Minibinder design against a Paenibacillus agaridevorans PIN domain nuclease

The target is a PIN domain nuclease from Paenibacillus agaridevorans: MANRYYADTNVILRILTGDDEAQIQTLVTLFEREAIRLVVTSTVVTELCWILTKYYKFKQEDAGNALLALMEYSDVEFEEEGIIQKSLQEFKRSSLDFVDCYLSAKAIYSRLPVLTWDNDFRKLEAEFYKPEELL

The starting minibinder: MLSREERRRLAREILAVIREGKREGWSPEEIAEALERRFGISFRKAALILFVSLPDESPEERAEVYRLILEALRRWRERRRQ

The predicted pose of the binder on its target:
């Protein structure tokens, strides 16, 4: 069966952007032979969201949908799948930073509040406090 | 081995089958049968071709395509679990 490999960011970028034909052909061949299965970490997702929106000019909705679709593809798996899925759903329908969406989702799954000065957390689901509120 | 242009043309044809299946209420199995019959490819290979071949479309078309791919893949995985 397929061997599992952590994917670095550029491997996923080739899949989602299609901007290097030789590398794409190699990846397609390996997937067709069932030689590889990719594991995507949360830090790679964070980097992908930034690169897709800032460098490749994807709208947040488009970047979120691409990554959510990739999560449904059988040869790619994500660490913290539930947290990442929730994070991407919030990211794609907002203008919020992915890191904040992720922190909010992780806080909900872990049942911990977020400590932050960032007013953007009023737009997110997690319980949060400013440090001054704890005095 | 398909050229870049041939792969993109196939991706558009695959997308057309998925859109037809959505309009006609096809099951994931019926979509997979149509892909096999028309192109000789599995649903899994069709999904891969769509991922690597369509990001150059207009922003609006890309958004629609990723929504359609997500829906189709989700239905396919759910049916295989049953």
């Amino acid at each position: 069966m397929a061997n599992r490999y952590y994917a670095d960011t550029n491997v996923i970028l080739r899949i989602l952007t299609g901007d290097d034909e030789a590398q794409i052909q190699t990846l397609v061949t390996l997937f067709e032979r069932e030689a590889i299965r990719l594991v995507v970490t949360s830090t790679v997702v964070t980097e992908l969201c930034w690169i897709l929106t800032k460098y490749y000019k994807f709208k947040q909705e488009d970047a979120g949908n691409a990554l959510l679709a990739l999560m449904e593809y059988s040869d790619v798996e994500f660490e913290e799948e539930g947290i990442i899925q929730k994070s991407l759903q919030e990211f794609k329908r907002s203008s919020l930073d992915f890191v904040d969406c992720y922190l909010s989702a992780k806080a909900i799954y872990s049942r911990l509040p977020v400590l932050t000065w960032d007013n953007d957390f009023r737009k997110l689901e997690a319980e949060f406090y400013k440090p001054e509120e704890l005095l | 081995m398909l050229s870049r242009e041939e792969r993109r043309r196939l991706a558009r044809e695959i997308l057309a089958v998925i859109r037809e299946g959505k309009r006609e209420g096809w099951s994931p199995e019926e979509i997979a049968e149509a892909l096999e019959r028309r192109f000789g490819i599995s649903f899994r290979k069709a999904a891969l071709i769509l991922f690597v071949s369509l990001p150059d479309e207009s922003p609006e078309e890309r958004a629609e395509v990723y929504r359609l791919i997500l829906e189709a893949l989700r239905r396919w995985r759910e049916r295989r679990r049953q």

All structures and binding effects described here are computed predictions, and none has been measured.

1. Computationally, the binder carrying lysine in place of Arg44 and threonine in place of Leu54 binds better than the starting design and becomes the incumbent. In binder helix 3, Lys44 keeps the salt bridge to target Asp75 and trades a hydrogen bond to target Phe31 for packing and a backbone hydrogen bond with target Tyr73. Loop position 54 has no steady contact either way, so Lys44 is the likelier contributor, though it is not tested alone.

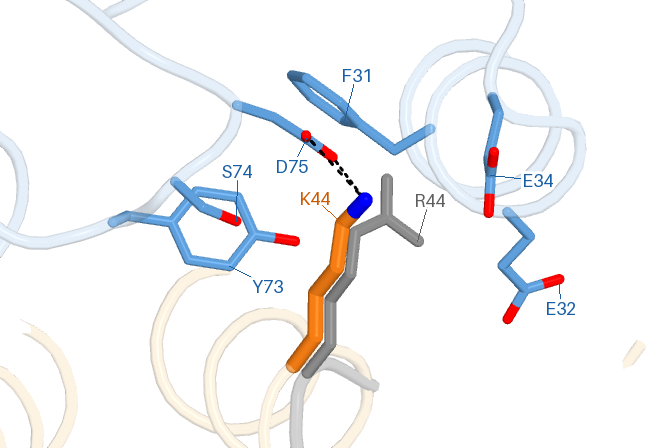
Lysine (orange) in place of Arg44 (gray), with target residues including Phe31, Tyr73 and Asp75 in blue. Throughout, dashed lines are the polar contacts of just the one model drawn; the discussion ignores those that don't recur across predictions.

2. For binding, arginine in place of Leu73 is predicted to be severely detrimental. This helix 4 leucine rests against target Glu72 and Tyr73, and the mutant cannot be placed reliably. A positive charge beside a glutamate looks attractive, but nonpolar packing seems to matter more here.

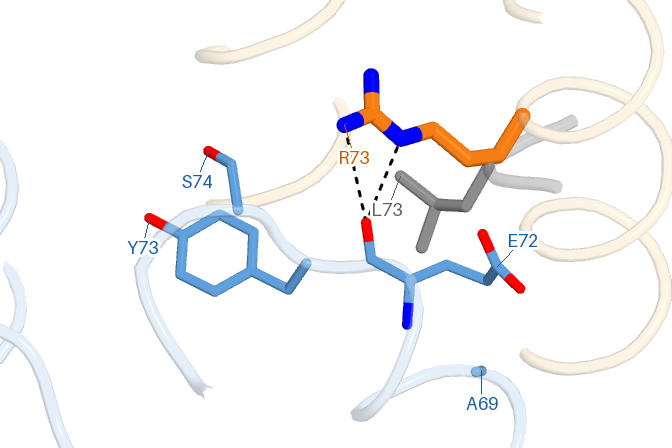
Arginine in place of Leu73, near target Ala69, Glu72 and Tyr73.

3. Next to the incumbent, the mutant with isoleucine in place of Arg77 is expected to bind far worse. From helix 4, the arginine forms salt bridges with target Glu72 and Glu81 and hydrogen-bonds to the backbone of target Met71. Isoleucine can do neither, which may be why no dependable complex emerges.

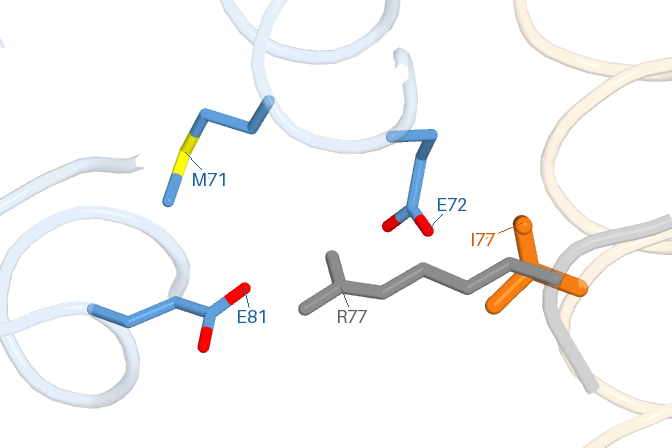
Isoleucine in place of Arg77, near target Met71, Glu72 and Glu81.

4. The prediction for arginine in place of Lys44, valine in place of Leu48 and isoleucine in place of Tyr66 is sharply reduced affinity. Binder Leu48 covers target Val28 and Phe31, while binder Tyr66 lies against target Phe58, Asn65 and Ala66. Smaller, beta-branched residues may fill these sites poorly, but the mutant's placement is uncertain and no one mutation can be blamed.

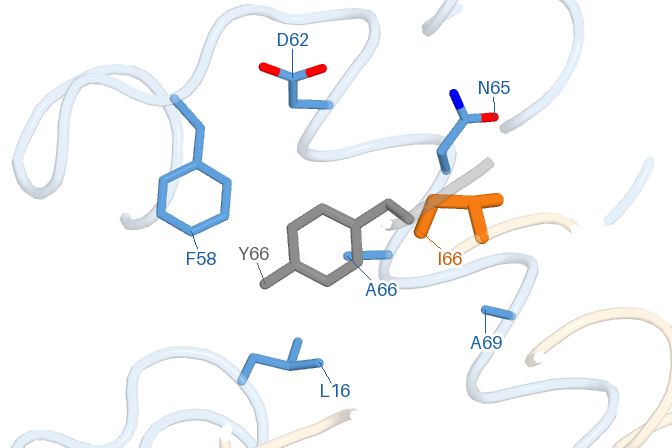
Isoleucine in place of Tyr66, overlaid on the earlier pose beside target Phe58, Asn65 and Ala66.

5. As modelled, the binder with isoleucine in place of Pro59 and arginine in place of Ala63 binds much less favorably than the incumbent. Both original residues, in helix 4, only graze target Asp62. Extra bulk might crowd that edge, although the mutant yields no trustworthy complex in which to check.

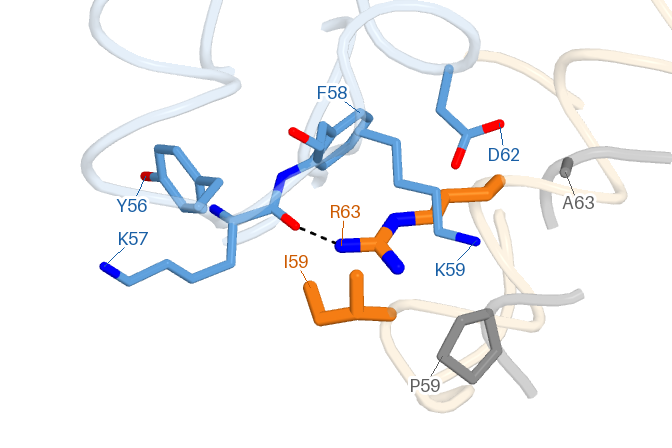
Isoleucine in place of Pro59 and arginine in place of Ala63, near target Phe58, Lys59 and Asp62.

6. Glutamate in place of Phe51 with isoleucine in place of Leu73 is highly detrimental to predicted binding. Binder Phe51, in helix 3, sits among target Ile15, Leu16, Ala69, Leu70 and Tyr73, where burying a carboxylate should be costly. The isoleucine may also disturb packing on target Glu72 and Tyr73, and the mutant finds no convincing position.

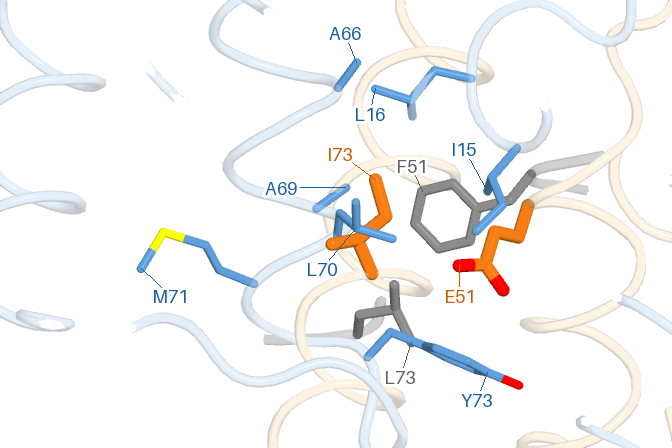
Glutamate in place of Phe51 and isoleucine in place of Leu73, overlaid on the earlier pose near target Ile15, Leu70 and Tyr73.

7. Compared with the incumbent, the mutant with lysine in place of Arg4 is predicted to bind better, and it takes over. In helix 1, the arginine only brushes target Gly18 and Glu21, whereas lysine packs against that glutamate. The charge is unchanged, which suggests a better fit.

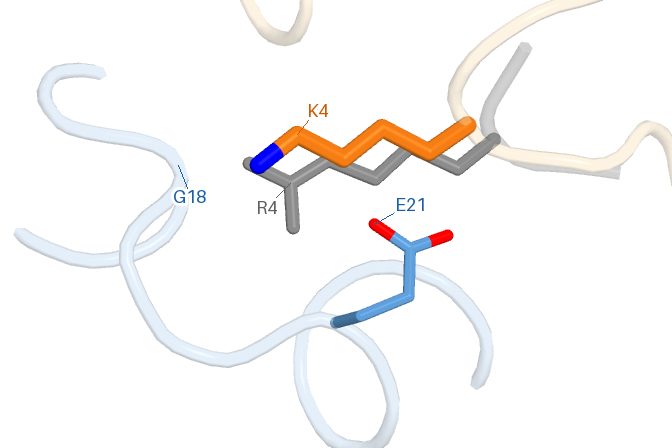
Lysine in place of Arg4, beside target Gly18 and Glu21.

8. Glutamine in place of Leu2 plus tyrosine in place of Phe51 is computed to be strongly affinity-reducing. Binder Leu2 hydrogen-bonds to target Gln25 through its backbone, which glutamine could also do. That casts suspicion on the tyrosine hydroxyl, added where the ring meets target Ala69, Leu70 and Tyr73, but paired mutations and an unreliable pose leave the cause open.

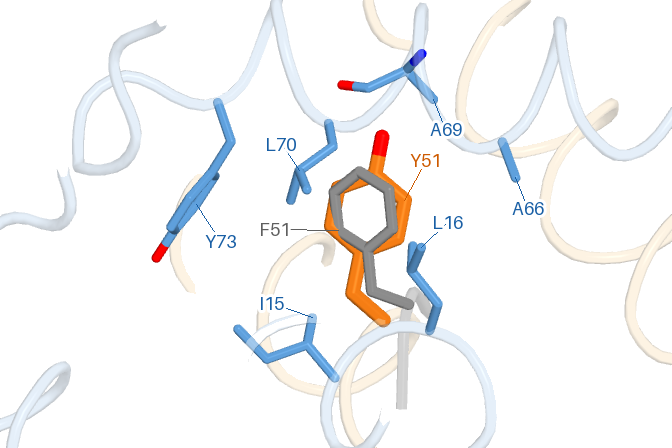
Tyrosine in place of Phe51, among target Ile15, Ala69, Leu70 and Tyr73.

9. Computationally, the binder carrying tryptophan in place of Arg7 and glutamate in place of Leu48 binds far less well than the incumbent. It gives up helix 1's salt bridge to target Glu21 and puts a charge where leucine meets target Val28 and Phe31. Either could account for the lack of a clear binding mode.

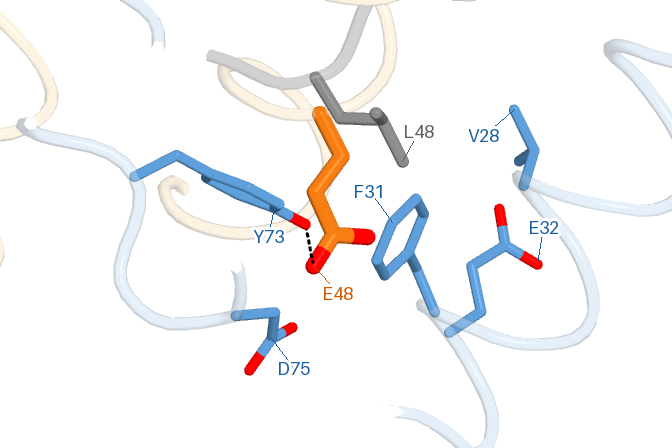
Glutamate in place of Leu48, near target Val28, Phe31 and Glu32.

10. For predicted binding, methionine in place of Lys45 is detrimental. Methionine packs against target Val28 and Glu32 from helix 3 but cannot keep lysine's salt bridge to that glutamate, and binder Ile69 loses touch with target Ala69. The added packing apparently does not repay the lost charge pair.

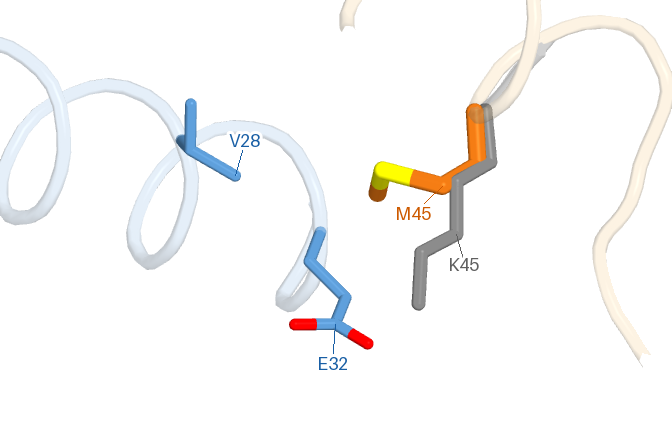
Methionine in place of Lys45, beside target Val28 and Glu32.

11. Against the incumbent, the mutant with phenylalanine in place of Leu2, leucine in place of Lys45 and histidine in place of Leu48 is expected to bind much worse. The charge that pairs with target Glu32 is gone again, and a polar ring replaces the leucine on target Val28 and Phe31. Both plausibly hurt, though without a credible pose the effect of each mutation, including the one by target Gln25, is unresolved.

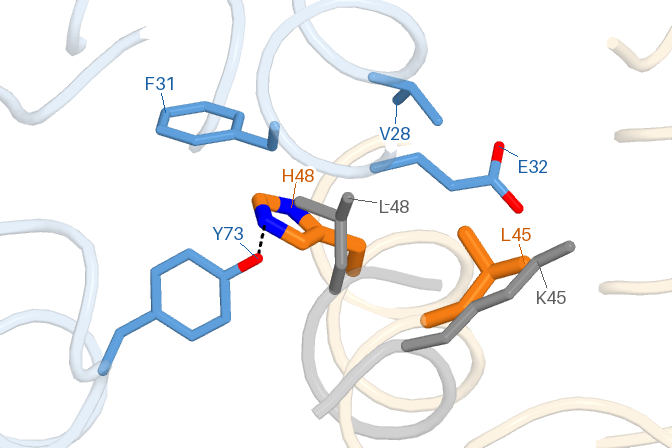
Leucine in place of Lys45 and histidine in place of Leu48, near target Val28, Phe31 and Glu32.

12. The forecast for tyrosine in place of Lys45, serine in place of Val52 and tyrosine in place of Arg77 is a large drop in affinity. Salt bridges from these positions to target Glu32, Glu72 and Glu81 disappear. Binder Ser52 swaps packing on target Ile15 for a backbone hydrogen bond, and target Tyr73 now touches binder Leu48 instead of Phe51. The losses seem to outweigh the new contacts, which include a backbone hydrogen bond from binder Lys4 to target Glu21.

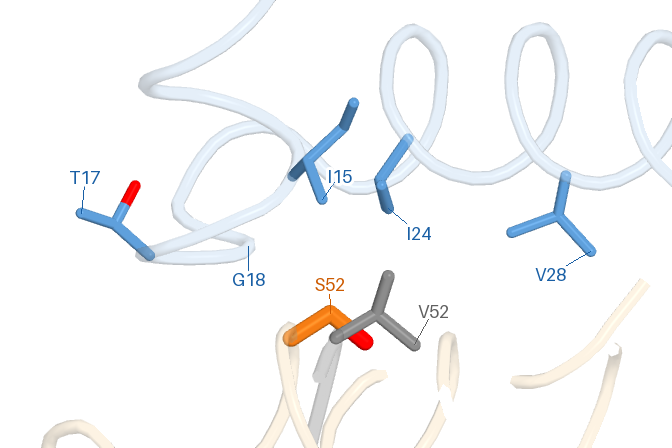
Serine in place of Val52, near target Ile15, Ile24 and Val28.

13. In the model, the binder with aspartate in place of Tyr66 and glycine in place of Leu70 binds less favorably than the incumbent. Aspartate still touches target Asn65 and Ala66 but loses the hydrogen bond to the backbone of target Leu16, which binder Arg62 picks up. Glycine gives up most of leucine's packing on target Leu68 and Ala69 and may loosen helix 4. Binder Pro55 and Ile69 also lose contact.

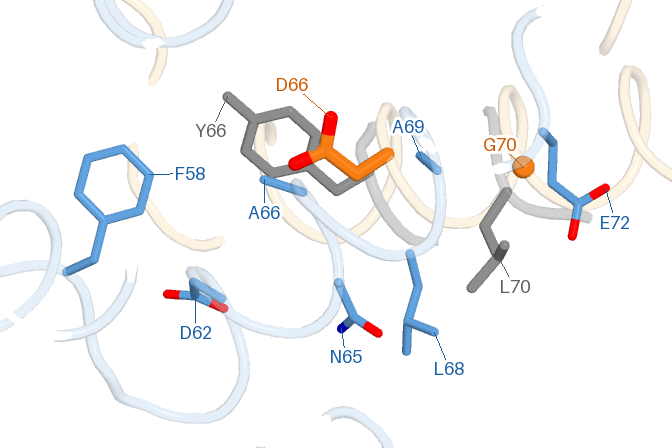
Aspartate in place of Tyr66 and glycine in place of Leu70, near target Asn65, Ala66, Leu68 and Ala69.

14. Lysine in place of Leu73 is predicted to be very harmful to binding. As with arginine, the mutant has no well-defined position on the target. Two basic residues giving the same result strengthen the inference that this spot against target Glu72 and Tyr73 needs a hydrophobic side chain.

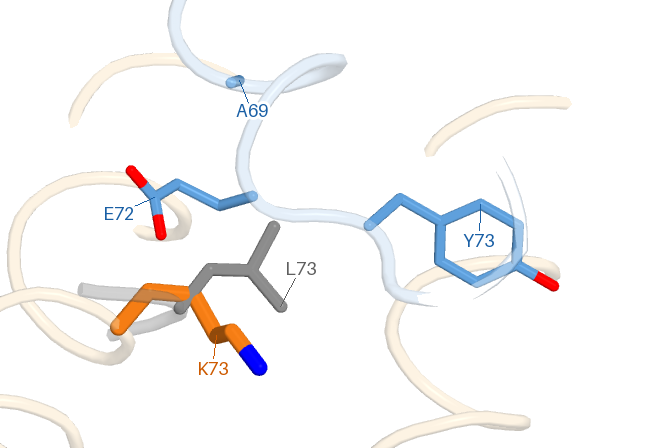
Lysine in place of Leu73, near target Ala69, Glu72 and Tyr73.

15. Next to the incumbent, the mutant with serine in place of Pro59 and glycine in place of Ala63 is computed to bind better, so both mutations are kept. The two positions only skim target Asp62 before and after, so contacts do not explain the gain. Together with mutant 5, it suggests that small residues suit this edge.

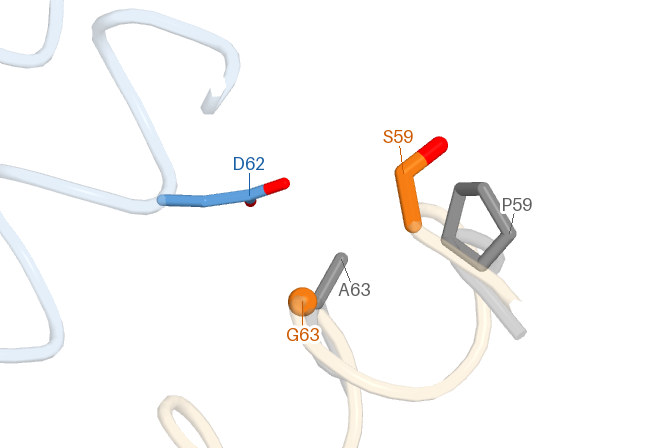
Serine in place of Pro59 and glycine in place of Ala63, beside target Asp62.

16. Glutamate in place of Ala16, leucine in place of Val65 and lysine in place of Arg77 are together predicted to enhance affinity, and all carry forward. Binder positions 16 and 65 make no lasting target contact. Lys77 bridges target Glu72 and Glu81, where the incumbent's arginine reaches only Glu72, and binder Thr54 gains a hydrogen bond to the backbone of target Leu16. Either may help, though arginine also reaches both glutamates in earlier models.

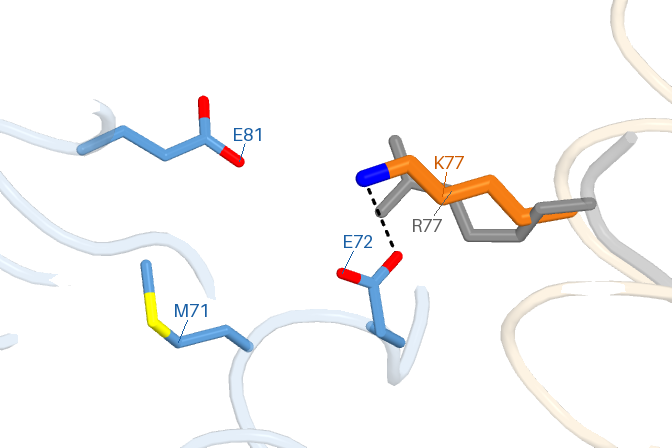
Lysine in place of Arg77, near target Met71, Glu72 and Glu81.

17. Computationally, the binder carrying leucine in place of Ile18 and asparagine in place of Thr54 binds comparably to the incumbent, which stays. Binder position 18 has no steady target contact either way. Asparagine drops threonine's hydrogen bond to target Leu16, suggesting that this bond contributes little.

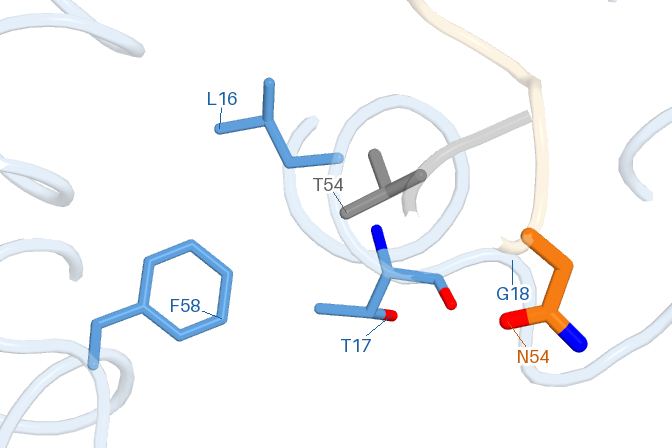
Asparagine in place of Thr54, near target Leu16, Thr17 and Gly18.

The best design overall is mutant 16, predicted to bind far better than the start: MLSKEERRRLAREILEVIREGKREGWSPEEIAEALERRFGISFKKAALILFVSTPDESSEERGELYRLILEALRRWKERRRQ

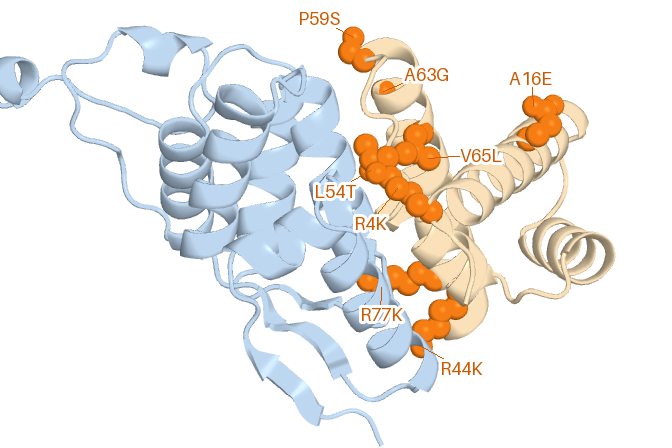
The final complex, with the target pale blue, the binder pale orange and side chains that differ from the start as orange spheres.

For this target, the predictions favor a hydrophobic center on binder helices 3 and 4. Phe51 sits on target Ile15, Ala69, Leu70 and Tyr73, while Leu48 and Val52 together cover target Ile15, Ile24, Val28 and Phe31. Binder Tyr66, Leu70 and Leu73 extend the packing. Around that center they favor basic residues facing the target's acids: binder Lys4 and Arg7 at Glu21, Lys44 at Asp75, Lys45 at Glu32, and Lys77 at Glu72 and Glu81. Small residues appear to suit binder positions 59 and 63.

The clearest things to avoid, each shown by single mutations, are a positive charge at binder position 73 and a nonpolar replacement at 45 or 77. Polar substitutions at 48, 51 and 52 and smaller side chains at 66 and 70 also look unfavorable, though that evidence comes only from combined mutations.